Single mutations in a nanobody against a BrnT family toxin

The target is a BrnT family toxin from bacteria.

Target sequence: MAASFDWNPDKNRQLAEERGVTFERVVSSIERGGIVDVLEHPDQERCPGQMIYVVDIGQYLHLVPFVTTPDGTRFLKTIIPSRKAMRDYRRRP

Starting nanobody, numbered straight along the chain from its first residue: EVQLVESGGGLVQAGESLRLSCAASGSLSYLIATGWYRQPPGKQREGVAAITSSGTPLYAESVKGRFAISKANAKNTVYLQMNSLRPEDTAVYYCKVQIAVSDYWGQGTQVTVSS

Co-folded model of the target and the binder:
Amino acid sequence: MAASFDWNPDKNRQLAEERGVTFERVVSSIERGGIVDVLEHPDQERCPGQMIYVVDIGQYLHLVPFVTTPDGTRFLKTIIPSRKAMRDYRRRP
Amino acid sequence: EVQLVESGGGLVQAGESLRLSCAASGSLSYLIATGWYRQPPGKQREGVAAITSSGTPLYAESVKGRFAISKANAKNTVYLQMNSLRPEDTAVYYCKVQIAVSDYWGQGTQVTVSS
Repeated sequence: MAASFDWNPDKNRQLAEERGVTFERVVSSIERGGIVDVLEHPDQERCPGQMIYVVDIGQYLHLVPFVTTPDGTRFLKTIIPSRKAMRDYRRRP
Repeated sequence: EVQLVESGGGLVQAGESLRLSCAASGSLSYLIATGWYRQPPGKQREGVAAITSSGTPLYAESVKGRFAISKANAKNTVYLQMNSLRPEDTAVYYCKVQIAVSDYWGQGTQVTVSS
């Protein structure tokens, strides 16, 4: 069964205005197979259970931190374009 | 595909313990979490406990202090230790594995707690 996604609508609006990217576009990319990796947040002491999607959006890799709520929903926190991810994953698998 | 094998259910008396197991096999790329859900008779399915791929446990308030979730790294197996069982814990317990954007469900195992 496909996962459900949610997010803060004010953050989504801010991302659209400042970066031209939205969580809807993230979800659309994920549904088309645009996930490159799923990582644990590097600071599990400060951010326990937080995970990160590495997602291809418009031929550029973005980090999308998320948490899973008790009902299984993936709550998306933000969308960060990543030069490091481009270097690490730029070759297609 | 992911295959799940649940085990450990049964009939017990109130105050006793059971240990449920969920062994996962198949394509487990991008594992997020494994958890347990239960459906009491005549009620909706509800979350019980989950453990993330990094080992972080999560519990429903109704089972905190009584249930403990853990995983065995080498066997792709998640355990639910259920202590101090009560008649209201009676339900079909389902294992769920979450990977990337897909969820996989086990077939369910019956737990019945008598007075």

The structures and the outcomes here are all computed, not measured: each verdict on binding is a prediction that rests on a modeled score for the interface.

The first mutant carries Y to G at position 30 of the nanobody, in the first binding loop, CDR1. It is predicted to be tolerated, scoring about level with the template, which is the best design so far and here the starting nanobody. The mutation removes a large aromatic side chain and leaves none in its place. Neither the template nor the mutant is modeled in a reliable position on the toxin, so no contacts can be read and the result stays unexplained. The template is unchanged.

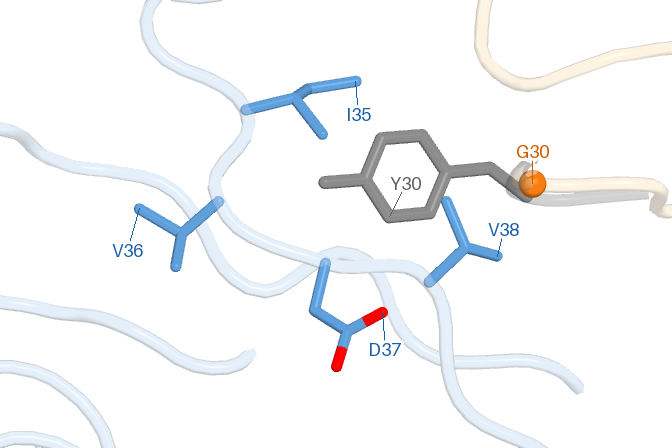
Y to G at position 30 of the nanobody, with the old side chain in gray, the new residue in orange and the toxin's I35, V36, D37 and V38 in blue. The close-ups each come from a single predicted structure, whose polar contacts are dashed; the text follows the consensus of the predictions, so the two can differ.

The next mutation is S to A at position 53, in the second binding loop, CDR2. By the model it is harmless, neither more nor less likely to bind than the template. Alanine is about as small as serine but lacks its hydroxyl group, so this mutant gives up a chance to form hydrogen bonds. Whether S53 was using that chance cannot be said, because the placement on the toxin is still uncertain both before and after. The template stays as it was.

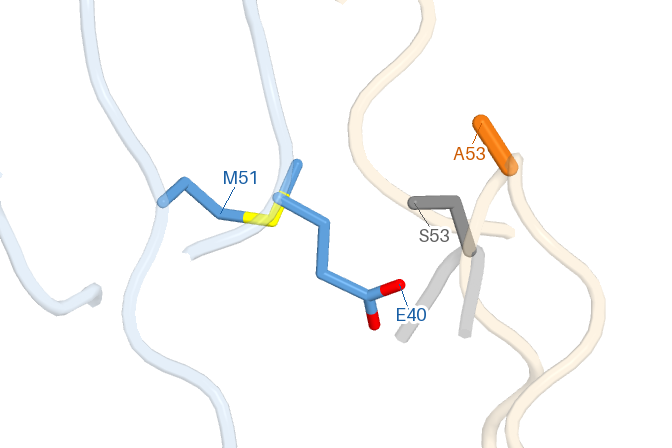
S to A at position 53 of the nanobody, shown near the toxin's E40 and M51.

At position 101, in the third binding loop, CDR3, the mutant has V to N. It is superior to the template by the score, a plain gain, and it becomes the new template. The old V101 has no trustworthy contacts to compare. In the new model, N101 pairs backbone to backbone with the toxin's A3 and lies against I30. Any residue can offer its backbone, so that bond alone does not show why asparagine does better. A preference for a polar side chain over a greasy one is a possible reason, though the contacts do not prove it.

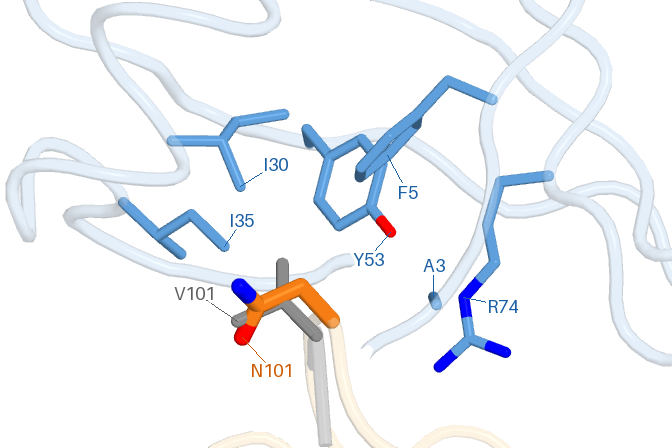
V to N at position 101 of the nanobody, with the toxin's A3, F5, I30, I35, Y53 and R74.

With N101 in place, position 30 is changed again, this time Y to K. The mutation is predicted to be tolerated, with no real change in score. In the template, Y30 lies along the toxin's I35, V36, D37 and V38, and its side chain hydrogen-bonds to the backbone of V36. K30 keeps most of this: it touches I35, D37 and V38, and its side chain bonds to the backbone of I35 instead. One long side chain that can form hydrogen bonds seems to stand in for another, even though lysine adds a positive charge. The template is kept.

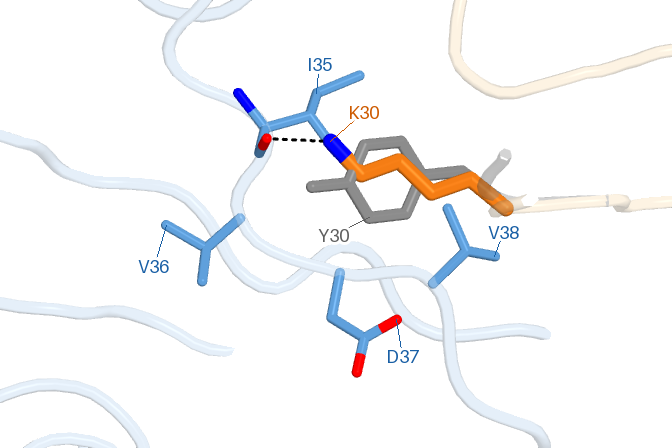
Y to K at position 30 of the nanobody, beside the toxin's I35, V36, D37 and V38.

Y to F at the same position 30 is a finer test, since phenylalanine is tyrosine without the hydroxyl. This mutation is expected neither to help nor to hurt. F30 still covers I35, V36, D37 and V38 of the toxin, and only the hydrogen bond to the backbone of V36 disappears. That suggests the bond adds little to predicted binding. The template does not change.

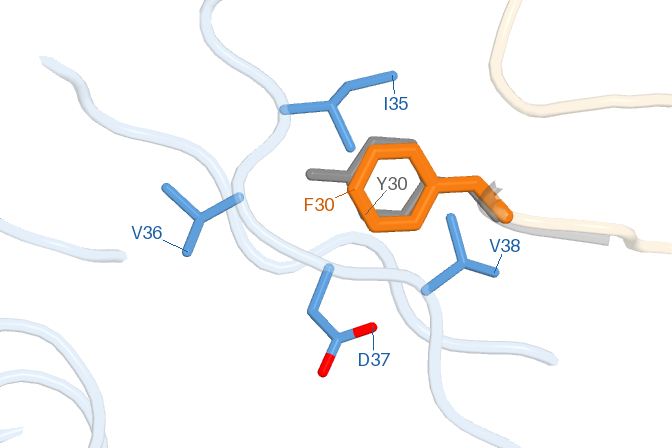
Y to F at position 30 of the nanobody, against the toxin's I35, V36, D37 and V38.

The following mutant replaces S with W at position 102, next to N101 in CDR3. It is predicted to be advantageous, by a plain margin, and is carried forward as the template. S102 touches the toxin only through a hydrogen bond from its backbone to R74. W102 keeps that bond and adds a broad side chain that rests on M1 and A2, at the start of the toxin chain. Elsewhere, the nanobody's Y37 gains a side-chain hydrogen bond to the backbone of P70. The likely reason for the gain is that a large, greasy side chain covers toxin surface that serine is too small to reach.

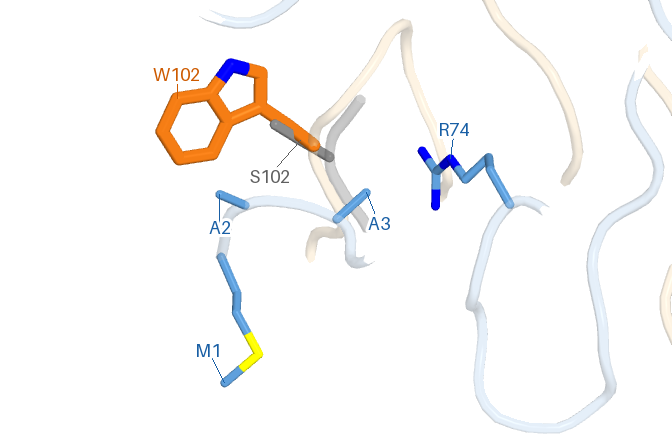
S to W at position 102 of the nanobody, with the toxin's M1, A2, A3 and R74.

S to G at position 54, in CDR2, comes next. This mutant is far more likely to bind than the template, by the model, and it takes over as the template. On its face the swap looks like a loss: S54 hydrogen-bonds to the toxin's E40 and lies against it, while G54 makes almost no contact there. The gains are at its neighbors. T52 now rests on M51, and T56 hydrogen-bonds to E40 and touches Q44. Y30 loses its bond to the backbone of V36, which the phenylalanine mutant had already suggested matters little. Glycine, having no side chain, may leave room for the two threonines to settle against the toxin.

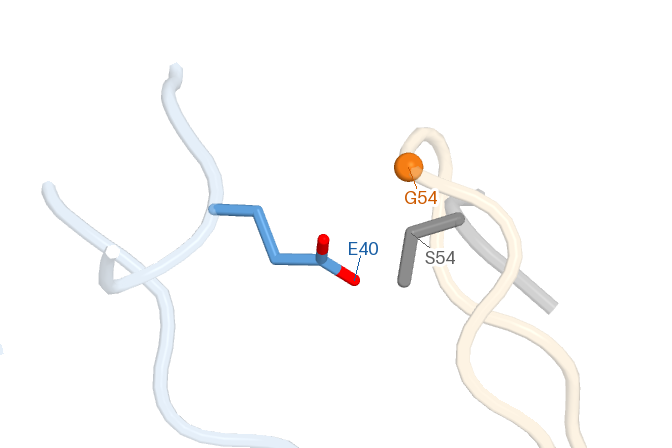
S to G at position 54 of the nanobody, near the toxin's E40.

In CDR3, D is changed to Y at position 103. The mutation is predicted to be highly damaging. D103 does two jobs in the template: its backbone pairs with the backbone of the toxin's M1, and its negative side chain forms a salt bridge with the positive R74. Tyrosine is bulky and carries no charge, so it cannot replace that salt bridge. The model no longer finds a dependable placement for the mutant, so its own contacts cannot be described. The template stands.

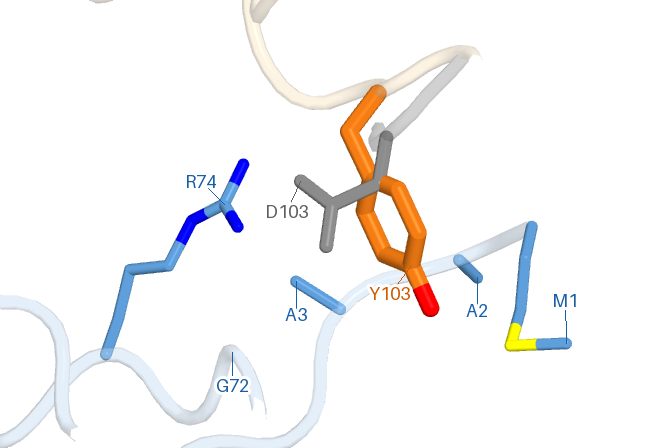
D to Y at position 103 of the nanobody, with the mutant laid onto the earlier design's pose beside the toxin's M1, A2, A3, G72 and R74.

Position 53 returns with S to P. By the score this mutant is neither superior nor inferior to the template. S53 only grazes the toxin's M51, whereas P53 rests on it properly. Around it, contacts are traded. I32 and T52 come away from M51, while Y30 bonds to the backbone of V36, the backbone of G54 bonds to E40, and T56 touches P48. The gains and losses seem roughly to cancel. The template is retained.

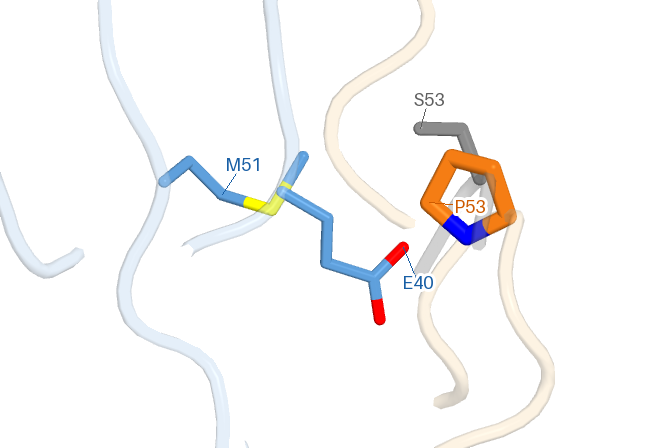
S to P at position 53 of the nanobody, with the toxin's E40 and M51.

Next, T becomes V at position 52, also in CDR2. The mutation is expected to hurt, by a plain margin. T52 hydrogen-bonds to the toxin's E40 and rests on M51. Valine is close to threonine in size but has no hydroxyl, so the bond to E40 is lost, and V52 lies against G49 and T68 instead. The disturbance spreads, since T56 loses its bond to E40 and its contact with Q44, and I32 leaves M51. Three new contacts, from Y30 to the backbone of V36, from S53 to M51 and from the backbone of G54 to E40, do not make up for this. A greasy side chain is probably a poor partner for the charged E40. The template remains.

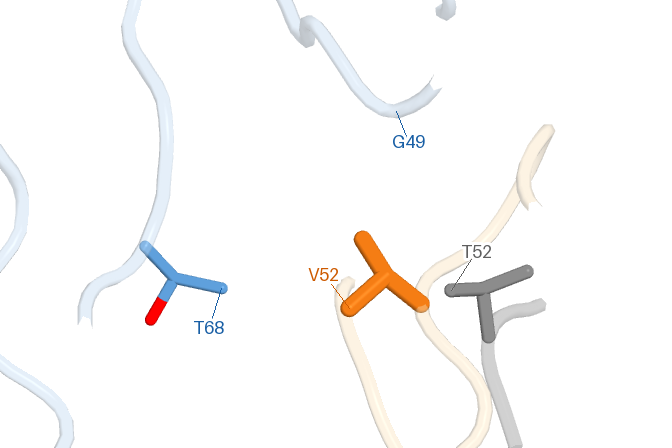
T to V at position 52 of the nanobody, with the old binder laid onto the new pose near the toxin's G49 and T68.

A second mutation at position 103 is D to M. It is predicted to be harmful, and by a large margin. Methionine is flexible and greasy where tyrosine was bulky and aromatic, but it too lacks the negative charge that D103 offers to the toxin's R74. Once more the model gives no reliable placement. Two quite different uncharged side chains fail here, which suggests that the lost charge matters. The template is not replaced.

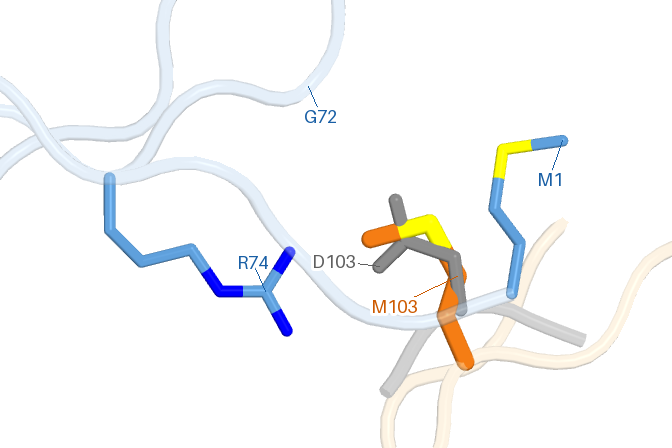
D to M at position 103 of the nanobody, with the mutant laid onto the earlier design's pose beside the toxin's M1, G72 and R74.

Nearer the start of CDR3, I is changed to P at position 99. This mutant is much less likely to bind than the template, by the model. I99 hardly meets the toxin, coming only near R74, and P99 even gains a hydrogen bond from its backbone to R74. The losses are at other residues: I32 no longer touches Y53, and N101 no longer touches F5. These may contribute, but the contacts do not fully account for so large a drop. The template carries on.

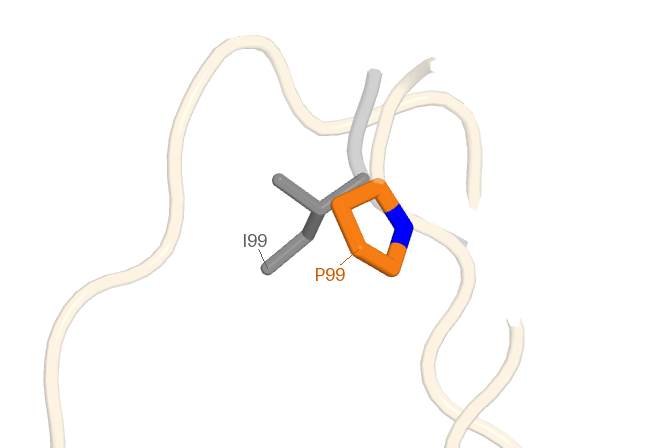
I to P at position 99 of the nanobody, where no toxin residue is close enough to be drawn.

Y to G at position 30 is now repeated in the improved template. It is again predicted to be tolerated. This time the contacts can be read. Y30 lies along the toxin's I35, V36, D37 and V38, and its side chain bonds to the backbone of I35, while G30 merely grazes V38. I32 also loses its contact with Y53. Losing so much at so little predicted cost suggests that the tyrosine's contacts, though numerous, contribute little. The template is left alone.

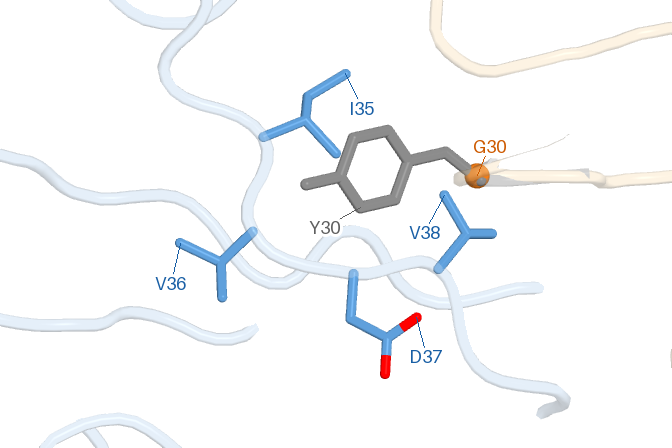
Y to G at position 30 of the nanobody in the newer template, with the toxin's I35, V36, D37 and V38.

Y to V at position 30 follows. It is inferior by the score, and very much so. V30 still touches the toxin's D37 and V38, though it loses I35, V36 and the bond to the backbone of I35. That is more contact than glycine keeps, yet glycine is tolerated. The contacts therefore do not explain this result. The template is unaltered.

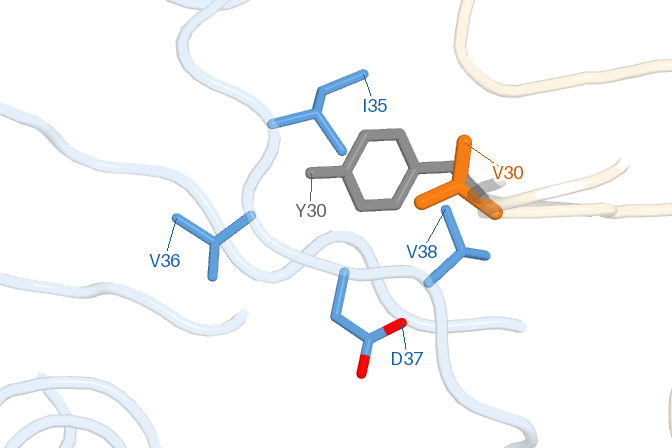
Y to V at position 30 of the nanobody, with the toxin's I35, V36, D37 and V38.

At position 101, N is turned back to V. The mutation is predicted to be severely damaging. V101 shows the same contacts as N101: the backbone pairing with the toxin's A3, and touches to F5 and I30. The contact pattern cannot explain the drop, but its direction agrees with the earlier gain from V to N. A polar side chain may simply suit this spot better than a greasy one. N101 stays in the template.

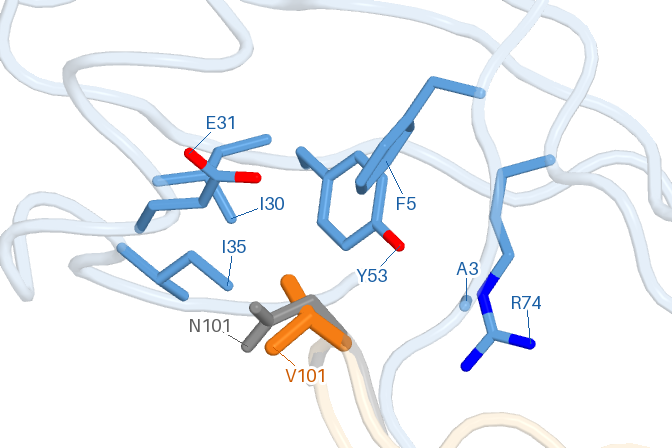
N to V at position 101 of the nanobody, with the toxin's A3, F5, I30, E31, I35, Y53 and R74.

At position 102, W gives way to M. This mutant is expected to do about as well as the template. M102 rests on the toxin's M1 and A2, as W102 does, and keeps the backbone bond to R74. Methionine is greasy and fairly large but not aromatic, so reach and greasiness seem to matter here more than an aromatic ring. The template keeps its tryptophan.

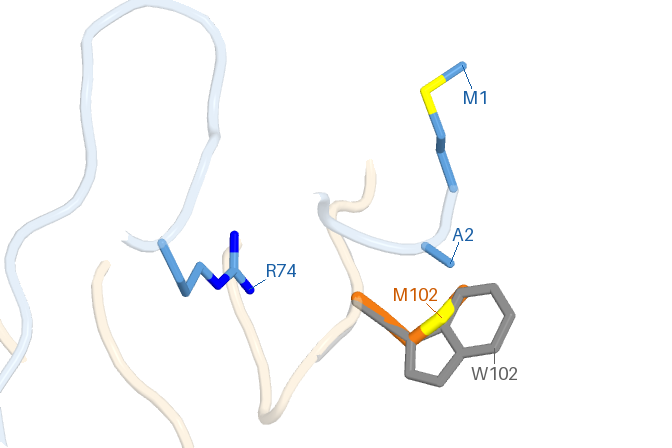
W to M at position 102 of the nanobody, with the toxin's M1, A2 and R74.

The mutation at position 56, in CDR2, is T to N. It is predicted to be harmful, to a plain degree. T56 hydrogen-bonds to both E40 and Q44 of the toxin and lies against Q44. N56 keeps the bond to E40 and the contact with Q44 but loses the bond to Q44. Asparagine is also polar, so polarity alone is not enough, and the missing bond may account for the loss. The template holds.

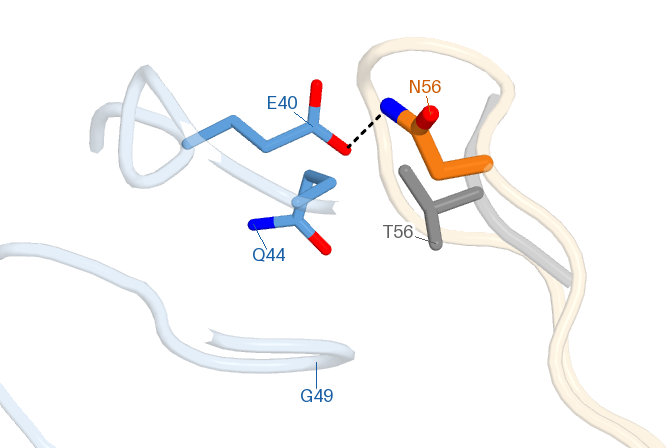
T to N at position 56 of the nanobody, with the toxin's E40, Q44 and G49.

At position 52, T is replaced by D. The mutant is far less likely to bind than the template, by the model. Where T52 bonds to the toxin's E40 and rests on M51, D52 brings a negative charge close to the negative E40, and like charges repel. T56 loses its bond to E40, I32 its contact with M51, and Y30 its contact with I35. Repulsion is the likely main cause. The template is kept.

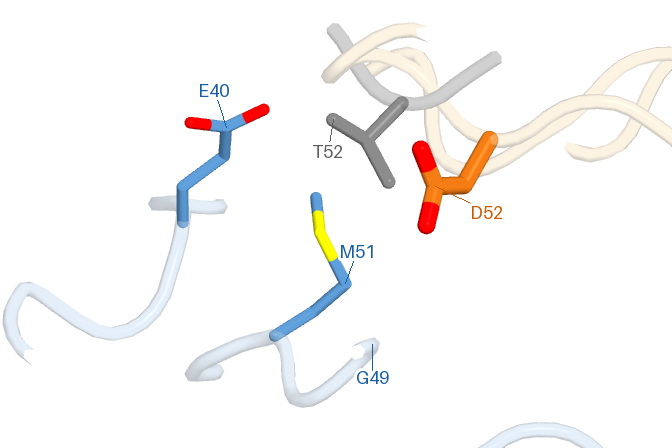
T to D at position 52 of the nanobody, with the toxin's E40, G49 and M51.

The overall best design is therefore the starting nanobody with three mutations: V to N at 101, S to W at 102 and S to G at 54. It is predicted to be far superior to the start, and its modeled placement on the toxin is now a confident one.

Best nanobody: EVQLVESGGGLVQAGESLRLSCAASGSLSYLIATGWYRQPPGKQREGVAAITSGGTPLYAESVKGRFAISKANAKNTVYLQMNSLRPEDTAVYYCKVQIANWDYWGQGTQVTVSS

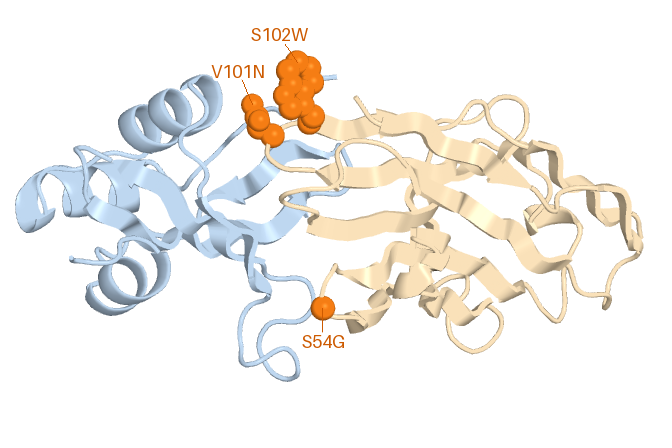
The whole complex, with the toxin in pale blue, the nanobody in pale orange and the side chains that differ from the start as orange spheres.

What the predictions favor on this toxin is a CDR3 that grips the start of its chain and R74, together with a CDR2 that meets E40, Q44 and M51. Position 103 calls for a negative side chain to pair with R74, and both uncharged replacements tried there fail badly. Position 101 favors asparagine over valine, in two separate comparisons, though the contacts do not say why. Position 102 wants a large, greasy side chain over M1 and A2, and tryptophan and methionine serve about equally well. Proline is best avoided at 99.

In CDR2, threonine is favored at 52, where it can bond to E40. Valine loses that bond, and aspartate, which sets a negative charge against E40, is worse still. Threonine is also preferred to asparagine at 56, where it reaches both E40 and Q44. Glycine at 54 is strongly favored over serine, perhaps because it gives these threonines room. Position 53 is forgiving: proline is tolerated, and so is alanine, though alanine was tried only before the placement was reliable. Position 30 accepts tyrosine, phenylalanine, lysine or glycine, but valine should be avoided there. Residues such as I32, which rests on M51, Y53 and F66, also belong to the modeled interface, but they were never changed, so their importance remains open.